Designing a Minibinder for a Bacterial PIN Domain Protein

A tryptophan sits in a helix of our target, a bacterial PIN domain-containing protein, within a site that mixes nonpolar side chains, charged groups and accessible backbone. We approach it with a helical minibinder of 65 residues. All structures and binding outcomes here are computational estimates, and none has been measured.

Target sequence: MRLLLDTHFAFWWQTGDPRVTDEVRHLVEAAGEVLVSRVSLWELTIKAGLGKIRIDLPVFAEQVEAMGFAWLPIENAHILKLADLPAFDDHRDPFDRLLVTQSLSEPLILLTVDRKLARYGSTIRVI

Starting binder: MSEAERRREKRVRKQAAIEVLEANRARRRRHEESGDEEALEDVNPINSQRRFLRDFNELAARRLQ

Computed backbone of the complex, before any changes:
Amino acid sequence: MRLLLDTHFAFWWQTGDPRVTDEVRHLVEAAGEVLVSRVSLWELTIKAGLGKIRIDLPVFAEQVEAMGFAWLPIENAHILKLADLPAFDDHRDPFDRLLVTQSLSEPLILLTVDRKLARYGSTIRVI
Amino acid sequence: MSEAERRREKRVRKQAAIEVLEANRARRRRHEESGDEEALEDVNPINSQRRFLRDFNELAARRLQ
């Protein structure tokens, strides 16, 4: 099983946040590969610049691989898949939508707390 | 380094992170039971990141020796 962490889990993992529950830890432990998207690094830099989160970004970027995870780069196929992604009534964060297309395209199991993302497909795992 | 050794190191690092997360959760549970909420986490996420990564790096280094 190959997991893609959403931006929240990628951040919470490095801060020891208790919202990384037993269930999340078990899934990460069992996974053959755990990935963090460059999309999430991009989102975190924007949120930190807006003062919405506080994080040491260079350390975050360095520690992804140090923790035994892998980077997922952004590929043309991920971006182009957005043209096929359904529009729902809800306004959607562009970072969430790109993570979703990465999940559908690879495929990867996207681990997320956002129940609204489950509508996009079977690769979305809501916790 | 061989492919097998790379896979082992990744597994060791991932497991070390999990162990530190479990230790933090156990500490938080004890604080909640005692009613001492203010000592559970730093209010500054950068301090939480620094502490967690220090503990993680120390454990991983010990396991990879």

Each mutant is built from and compared with the template, meaning the best design so far. Mutations are always in the binder, and target residues are marked as such.

1. Problem: Lys10, in the first helix, rests against target Gly68. Is Lys10His likely to gain or lose affinity? Solution: It is likely to lose affinity. Histidine meets the same glycine, so the contacts leave the loss unexplained.

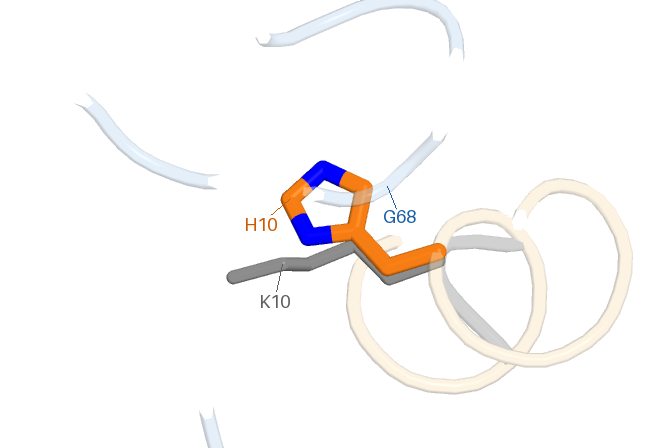
Lys10His beside target Gly68, with the old side chain gray, the new one orange and the target blue. These views use one predicted model apiece and draw its polar contacts as dashes; the discussion ignores those that don't recur across predictions.

2. Problem: Lys10 meets target Gly68, while Lys14 hydrogen-bonds to the backbone of target Val28, Glu29, Ala31 and Met67. Gln15 and Asn44 graze target Glu29 and Arg54, respectively. Does Lys10His/Lys14Leu/Gln15Tyr/Asn44Asp help or hurt? Solution: It is predicted to hurt. Tyr15 leans on target Glu29 and Asp44 forms a salt bridge with target Arg54, but Leu14 keeps only a contact with target Phe69. The lost hydrogen bonds may contribute, although Lys10His is already unfavorable alone.

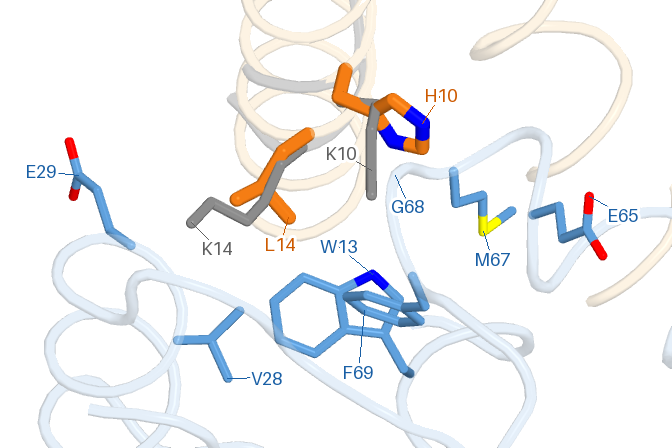
Lys14Leu and Lys10His with target Val28, Glu29, Gly68 and Phe69.

3. Problem: Binder Arg25, in the first helix, forms a salt bridge with target Asp22 but lies near the target's own Arg25. Is Arg25Lys an improvement? Solution: Yes, a predicted improvement, and it becomes the template. Lysine keeps the bridge, hydrogen-bonds to the backbone of target Val20 and settles against target Gly16 and Pro18. A closer fit to this loop, with less repulsion, is the likely reason.

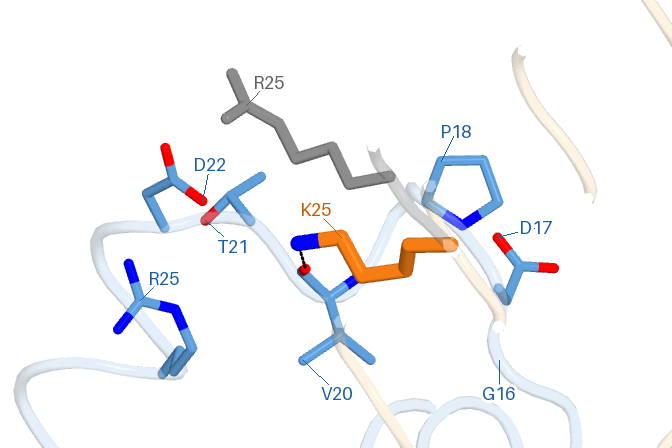
Arg25Lys with target Gly16, Pro18, Val20, Asp22 and Arg25.

4. Problem: Ala17, in the first helix, touches target Met67 and makes a backbone hydrogen bond to target Trp13. Should we expect Ala17Glu to boost binding? Solution: No, expect a steep decline. No reliable bound arrangement emerges. Presumably this snug, nonpolar spot cannot accommodate a longer, charged side chain.

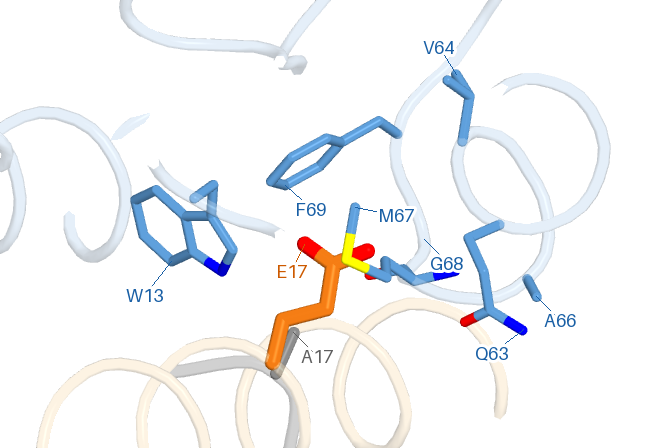
Ala17Glu overlaid on the template's pose, near target Trp13 and Met67.

5. Problem: Arg28, late in the first helix, lies against target Asp17 and Pro18, pairing with the aspartate's charge. Is Arg28Pro likely to gain or lose affinity? Solution: A loss is likely. Proline makes no lasting target contact, and Lys25 slips off target Gly16 and Pro18. Besides removing the salt bridge, proline may distort the helix, since it lacks a backbone amide hydrogen.

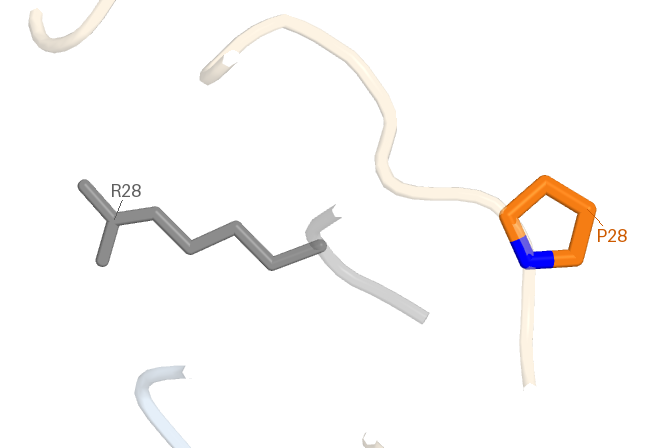
Arg28Pro, with the old binder overlaid on the new pose.

6. Problem: Ile18 contacts target Trp13, Arg25 and Glu29, and loop residue Asn44 grazes target Arg54. In the third helix, Ile46 meets target Arg54 and Ile55, while Gln49 hydrogen-bonds to target Gln14 and the backbone of target Asp56. Does Ile18Glu/Asn44Met/Ile46Lys/Gln49Met help or hurt? Solution: It hurts predicted binding badly, and the binder cannot be placed with confidence. Charging two nonpolar positions and removing glutamine's amide could each contribute.

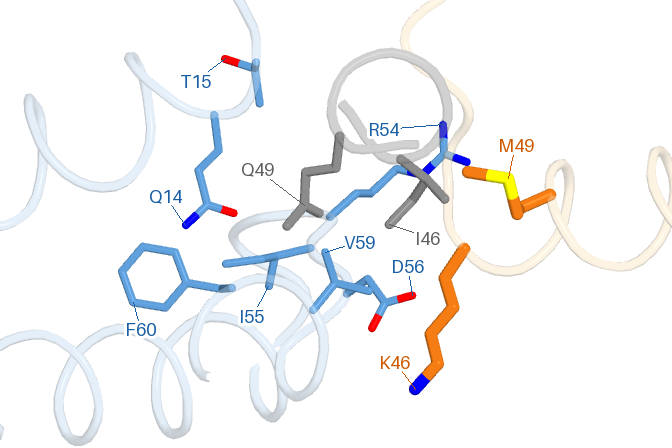
Gln49Met and Ile46Lys overlaid on the template's pose, near target Gln14, Arg54, Ile55 and Asp56.

7. Problem: Asn24, in the first helix, only brushes target Gly16. Does Asn24Phe improve on the template? Solution: No, it is predicted to be on par, so Asn24 stays. The ring covers target Gly16 while Lys25 loses that contact, perhaps an even trade.

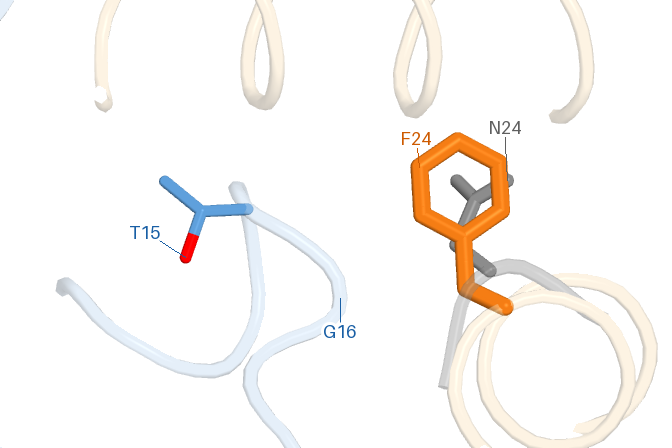
Asn24Phe beside target Thr15 and Gly16.

8. Problem: Phe52, in the third helix, sits against target Trp13, Gln14 and Met67. Should we expect Phe52Trp to boost binding? Solution: No, expect a decline. Tryptophan retains target Gln14 and Met67 but exchanges target Trp13 for Gln63. The larger ring probably fits this space less comfortably.

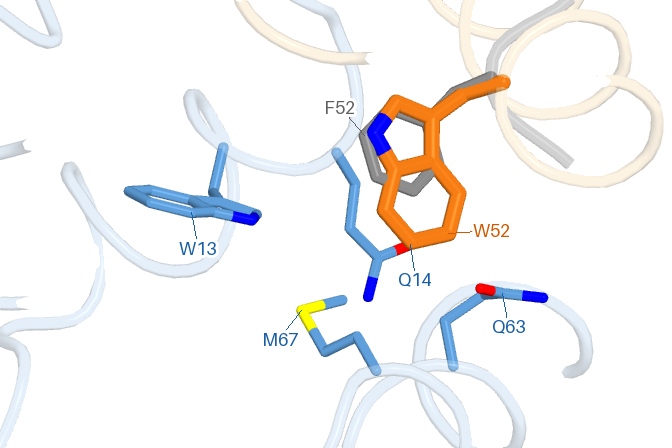
Phe52Trp with target Trp13, Gln14, Gln63 and Met67.

9. Problem: Leu21, in the first helix, nestles against target Trp13, Gly16 and Val20. Is Leu21Trp likely to gain or lose affinity? Solution: It is likely to lose a great deal. Tryptophan keeps those partners and adds target Asp17, but Lys25 loses target Gly16 and Pro18. The extra bulk may crowd the loop: touching more need not mean fitting better.

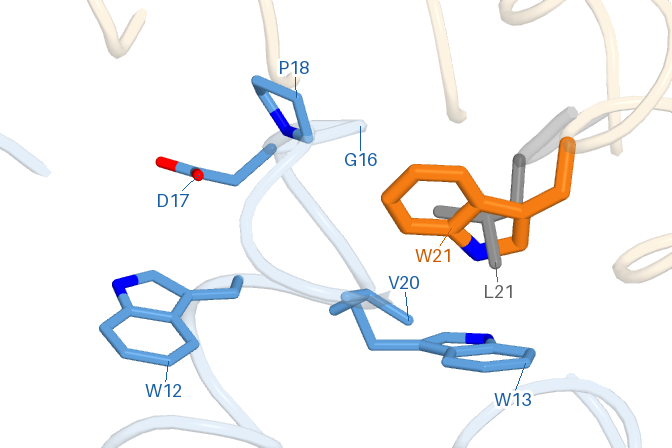
Leu21Trp with target Trp13, Gly16, Asp17 and Val20.

10. Problem: Consider the same leucine, against target Trp13, Gly16 and Val20. Does Leu21Val help or hurt? Solution: It is predicted to hurt. Valine reaches only target Trp13, Lys25 loses its loop packing, and Arg28 loses its bridge to target Asp17. With larger and smaller replacements both disfavored, leucine's size appears well matched.

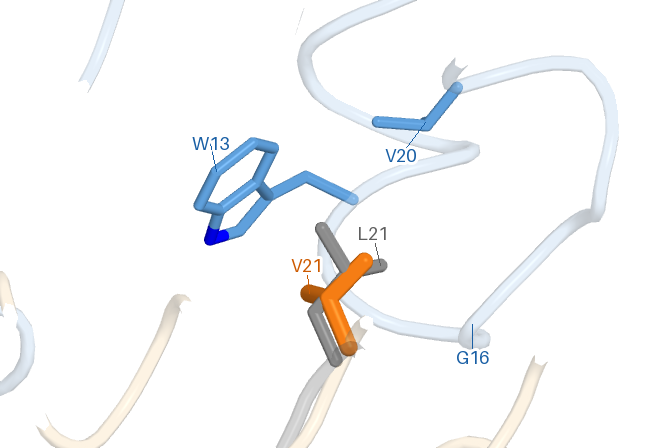
Leu21Val with target Trp13, Gly16 and Val20.

11. Problem: Glu22 pairs with target Arg25, and Lys25 with target Asp22. Asn24 skims target Gly16, and Phe52 contacts target Trp13, Gln14 and Met67. Is Glu22Leu/Asn24Glu/Lys25Leu/Phe52Gln an improvement? Solution: No, computed binding is on par, and the template stands. Both salt bridges disappear, but Leu22 rests on target Arg25, Leu25 meets target Asp17 and Pro18, and Gln52 hydrogen-bonds to the backbone of target Trp13 and Gln14. Gains and losses may cancel.

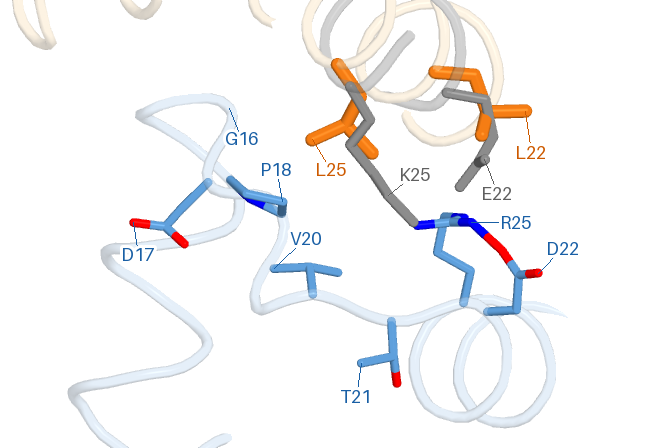
Lys25Leu and Glu22Leu with target Asp17, Pro18, Asp22 and Arg25.

12. Problem: Lys25 touches target Gly16 and Pro18, bonds to the backbone of target Val20 and pairs with target Asp22. Should we expect Lys25Asp to boost binding? Solution: Yes, a boost is likely, and this mutant becomes the template. Aspartate bridges to target Arg25 in place of binder Glu22. Although Asp25 lies near the like-charged target Asp22, Glu22 no longer does. Because the target offers both charges here, the reversal may give a better overall pairing.

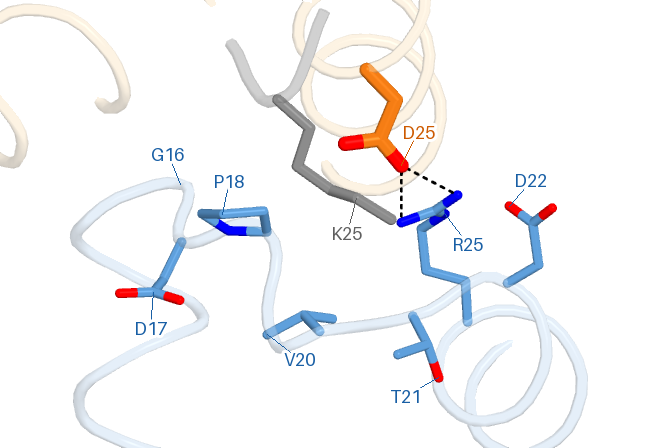
Lys25Asp with target Val20, Asp22 and Arg25.

13. Problem: Gln15 hydrogen-bonds to target Glu29, and Ile18 lies against target Trp13, Arg25 and Glu29. Ser48 touches target Thr15, while Gln49 bonds to target Gln14 and Asp56. Is Gln15Asn/Ile18Glu/Ser48Leu/Gln49Met likely to gain or lose affinity? Solution: A large loss is likely, with no dependable model of the complex. Ile18Glu and Gln49Met also occur in mutant 6, which casts suspicion on them without isolating either.

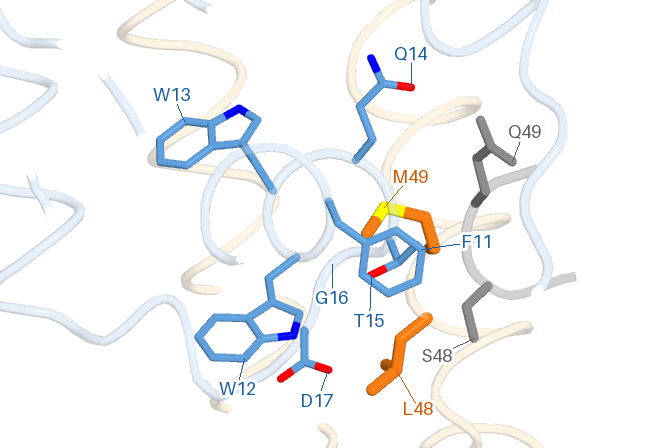
Gln49Met and Ser48Leu overlaid on the template's pose, near target Trp13, Gln14 and Thr15.

14. Problem: Asn24 still makes only glancing contact with target Gly16. Does Asn24Glu help or hurt? Solution: Neither, by prediction, so the template is unchanged. Glutamate engages the glycine just as lightly, suggesting a tolerant position at the rim.

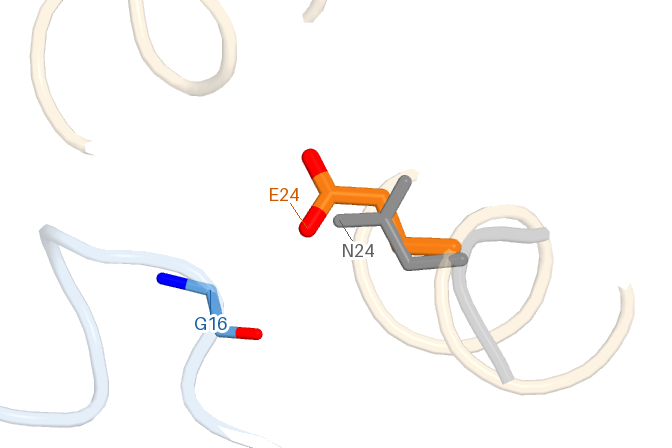
Asn24Glu beside target Gly16.

15. Problem: Asn44 brushes target Arg54, and Ile46 meets target Arg54 and Ile55. Leu53 rests on target Gln63, to which Asn57 hydrogen-bonds. Is Asn44Tyr/Ile46Trp/Leu53Asn/Asn57Thr an improvement? Solution: No, it is a predicted step backward. Trp46 adds target Asp56 and Asn53 bonds to target Gln63, but Tyr44 finds no stable partner, Thr57 scarcely reaches the target, and Gln49 loses its bond to target Gln14. Together, the mutations may unsettle the third helix's fit.

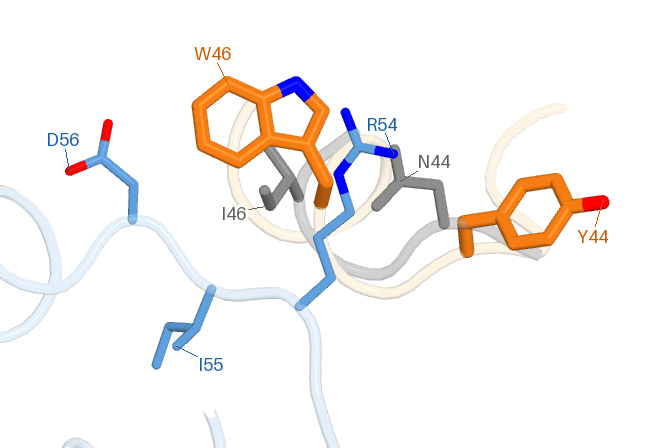
Ile46Trp and Asn44Tyr with target Arg54, Ile55 and Asp56.

16. Problem: Asn24 grazes target Gly16, and Asp25 pairs with target Arg25. Phe52 covers target Gln14, Thr15, Gly16 and Met67, while Phe56 covers target Ala66 and Met67. Should we expect Asn24Glu/Asp25Lys/Phe52Met/Phe56Ile to boost binding? Solution: Yes, a boost is likely, and all four mutations enter the template. Glu24 and Lys25 lie against target Gly16, and Lys25 again bonds to the backbone of target Val20. Met52 meets target Gln14 and Thr15, and Ile56 meets target Met67. Since Asn24Glu alone is neutral and Asp25Lys undoes an earlier gain, replacing the rings may improve the fit, but no single mutation can be credited.

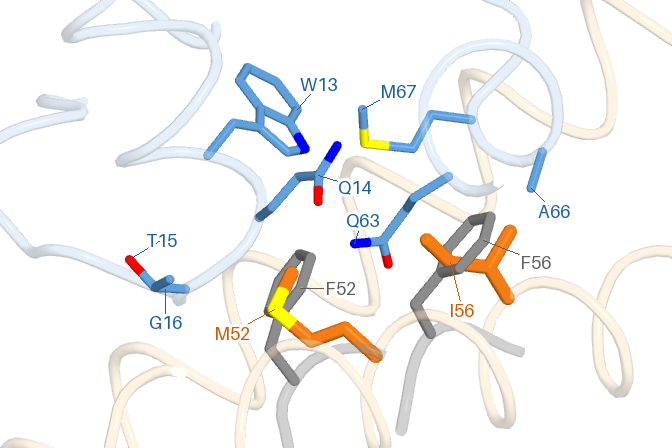
Phe52Met and Phe56Ile with target Gln14, Thr15, Ala66 and Met67.

17. Problem: Ala23 has no regular target partner. Asn44 now touches target Arg54, Ile46 meets target Ile55 and Asp56, and Met52 meets target Gln14 and Thr15. Is Ala23Glu/Asn44Ser/Ile46Val/Met52Gln likely to gain or lose affinity? Solution: Likely neither; affinity probably holds, and we keep the template. Glu23 remains unengaged, Ser44 only skims target Arg54, Val46 keeps isoleucine's partners, and Gln52 bonds to target backbone. New polar contacts, including a restored bridge from Arg28 to target Asp17, may offset lost packing.

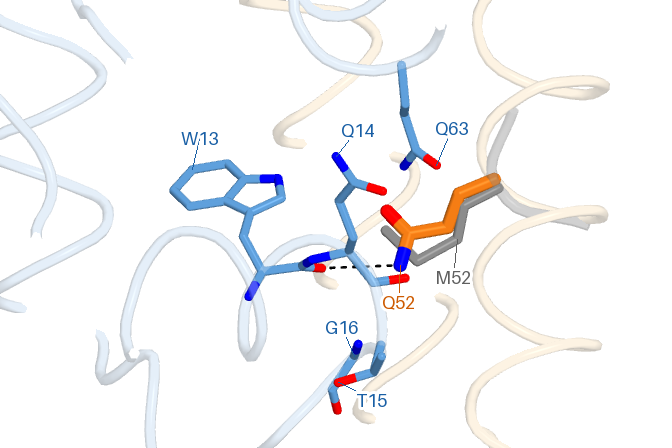
Met52Gln with target Trp13, Gln14 and Thr15.

18. Problem: Met52 lies against target Gln14 and Thr15. Does Met52Gln alone help or hurt? Solution: Neither is predicted, and methionine stays. Glutamine hydrogen-bonds to the backbone of target Trp13 and Gln14 but gives up target Thr15. Those bonds may just repay the lost packing and the cost of taking an amide out of water.

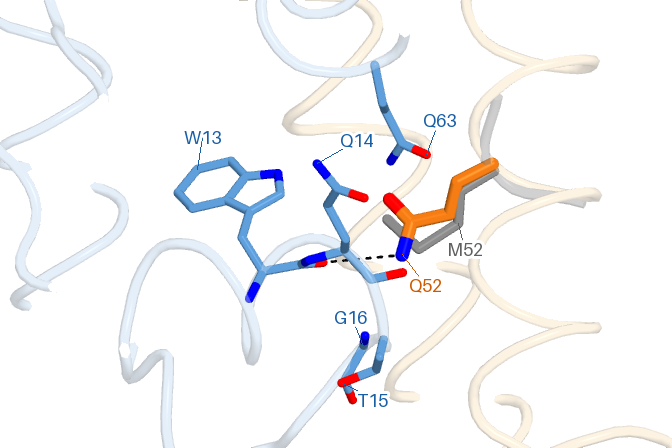
Met52Gln with target Trp13, Gln14, Thr15 and Gly16.

The best design overall is mutant 16, which differs from the start by Asn24Glu/Arg25Lys/Phe52Met/Phe56Ile. It is predicted to bind far better than the starting binder, and its interface is modelled with confidence.

Final binder: MSEAERRREKRVRKQAAIEVLEAEKARRRRHEESGDEEALEDVNPINSQRRMLRDINELAARRLQ

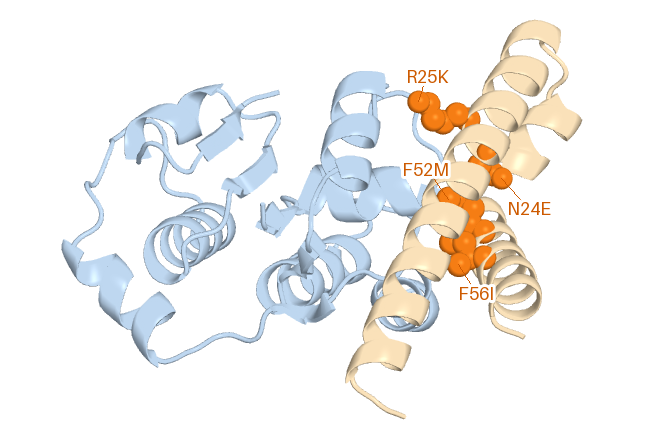
The final complex, with the target pale blue, the binder pale orange and side chains that differ from the start as orange spheres.

What, then, does this target want? Around target Trp13 and Met67, the predictions favor closely sized nonpolar residues on the binder's first helix: alanine at 17, leucine at 21 and probably isoleucine at 18. They also favor Lys14 and Gln49, both hydrogen-bonded to target backbone, although the evidence for positions 14, 18 and 49 comes only from combined mutations. Binder position 25 faces mixed charges, and in single mutations lysine is preferred to arginine, and aspartate to lysine.

On the third helix, the predictions favor flexible methionine or glutamine at 52, in a design that also carries Glu24, Lys25 and Ile56. Position 24 accepts varied side chains. The changes to avoid, by prediction, are glutamate at 17 and tryptophan at 21 above all, along with combinations containing Ile18Glu/Gln49Met, followed by valine at 21, histidine at 10, proline at 28 and tryptophan at 52.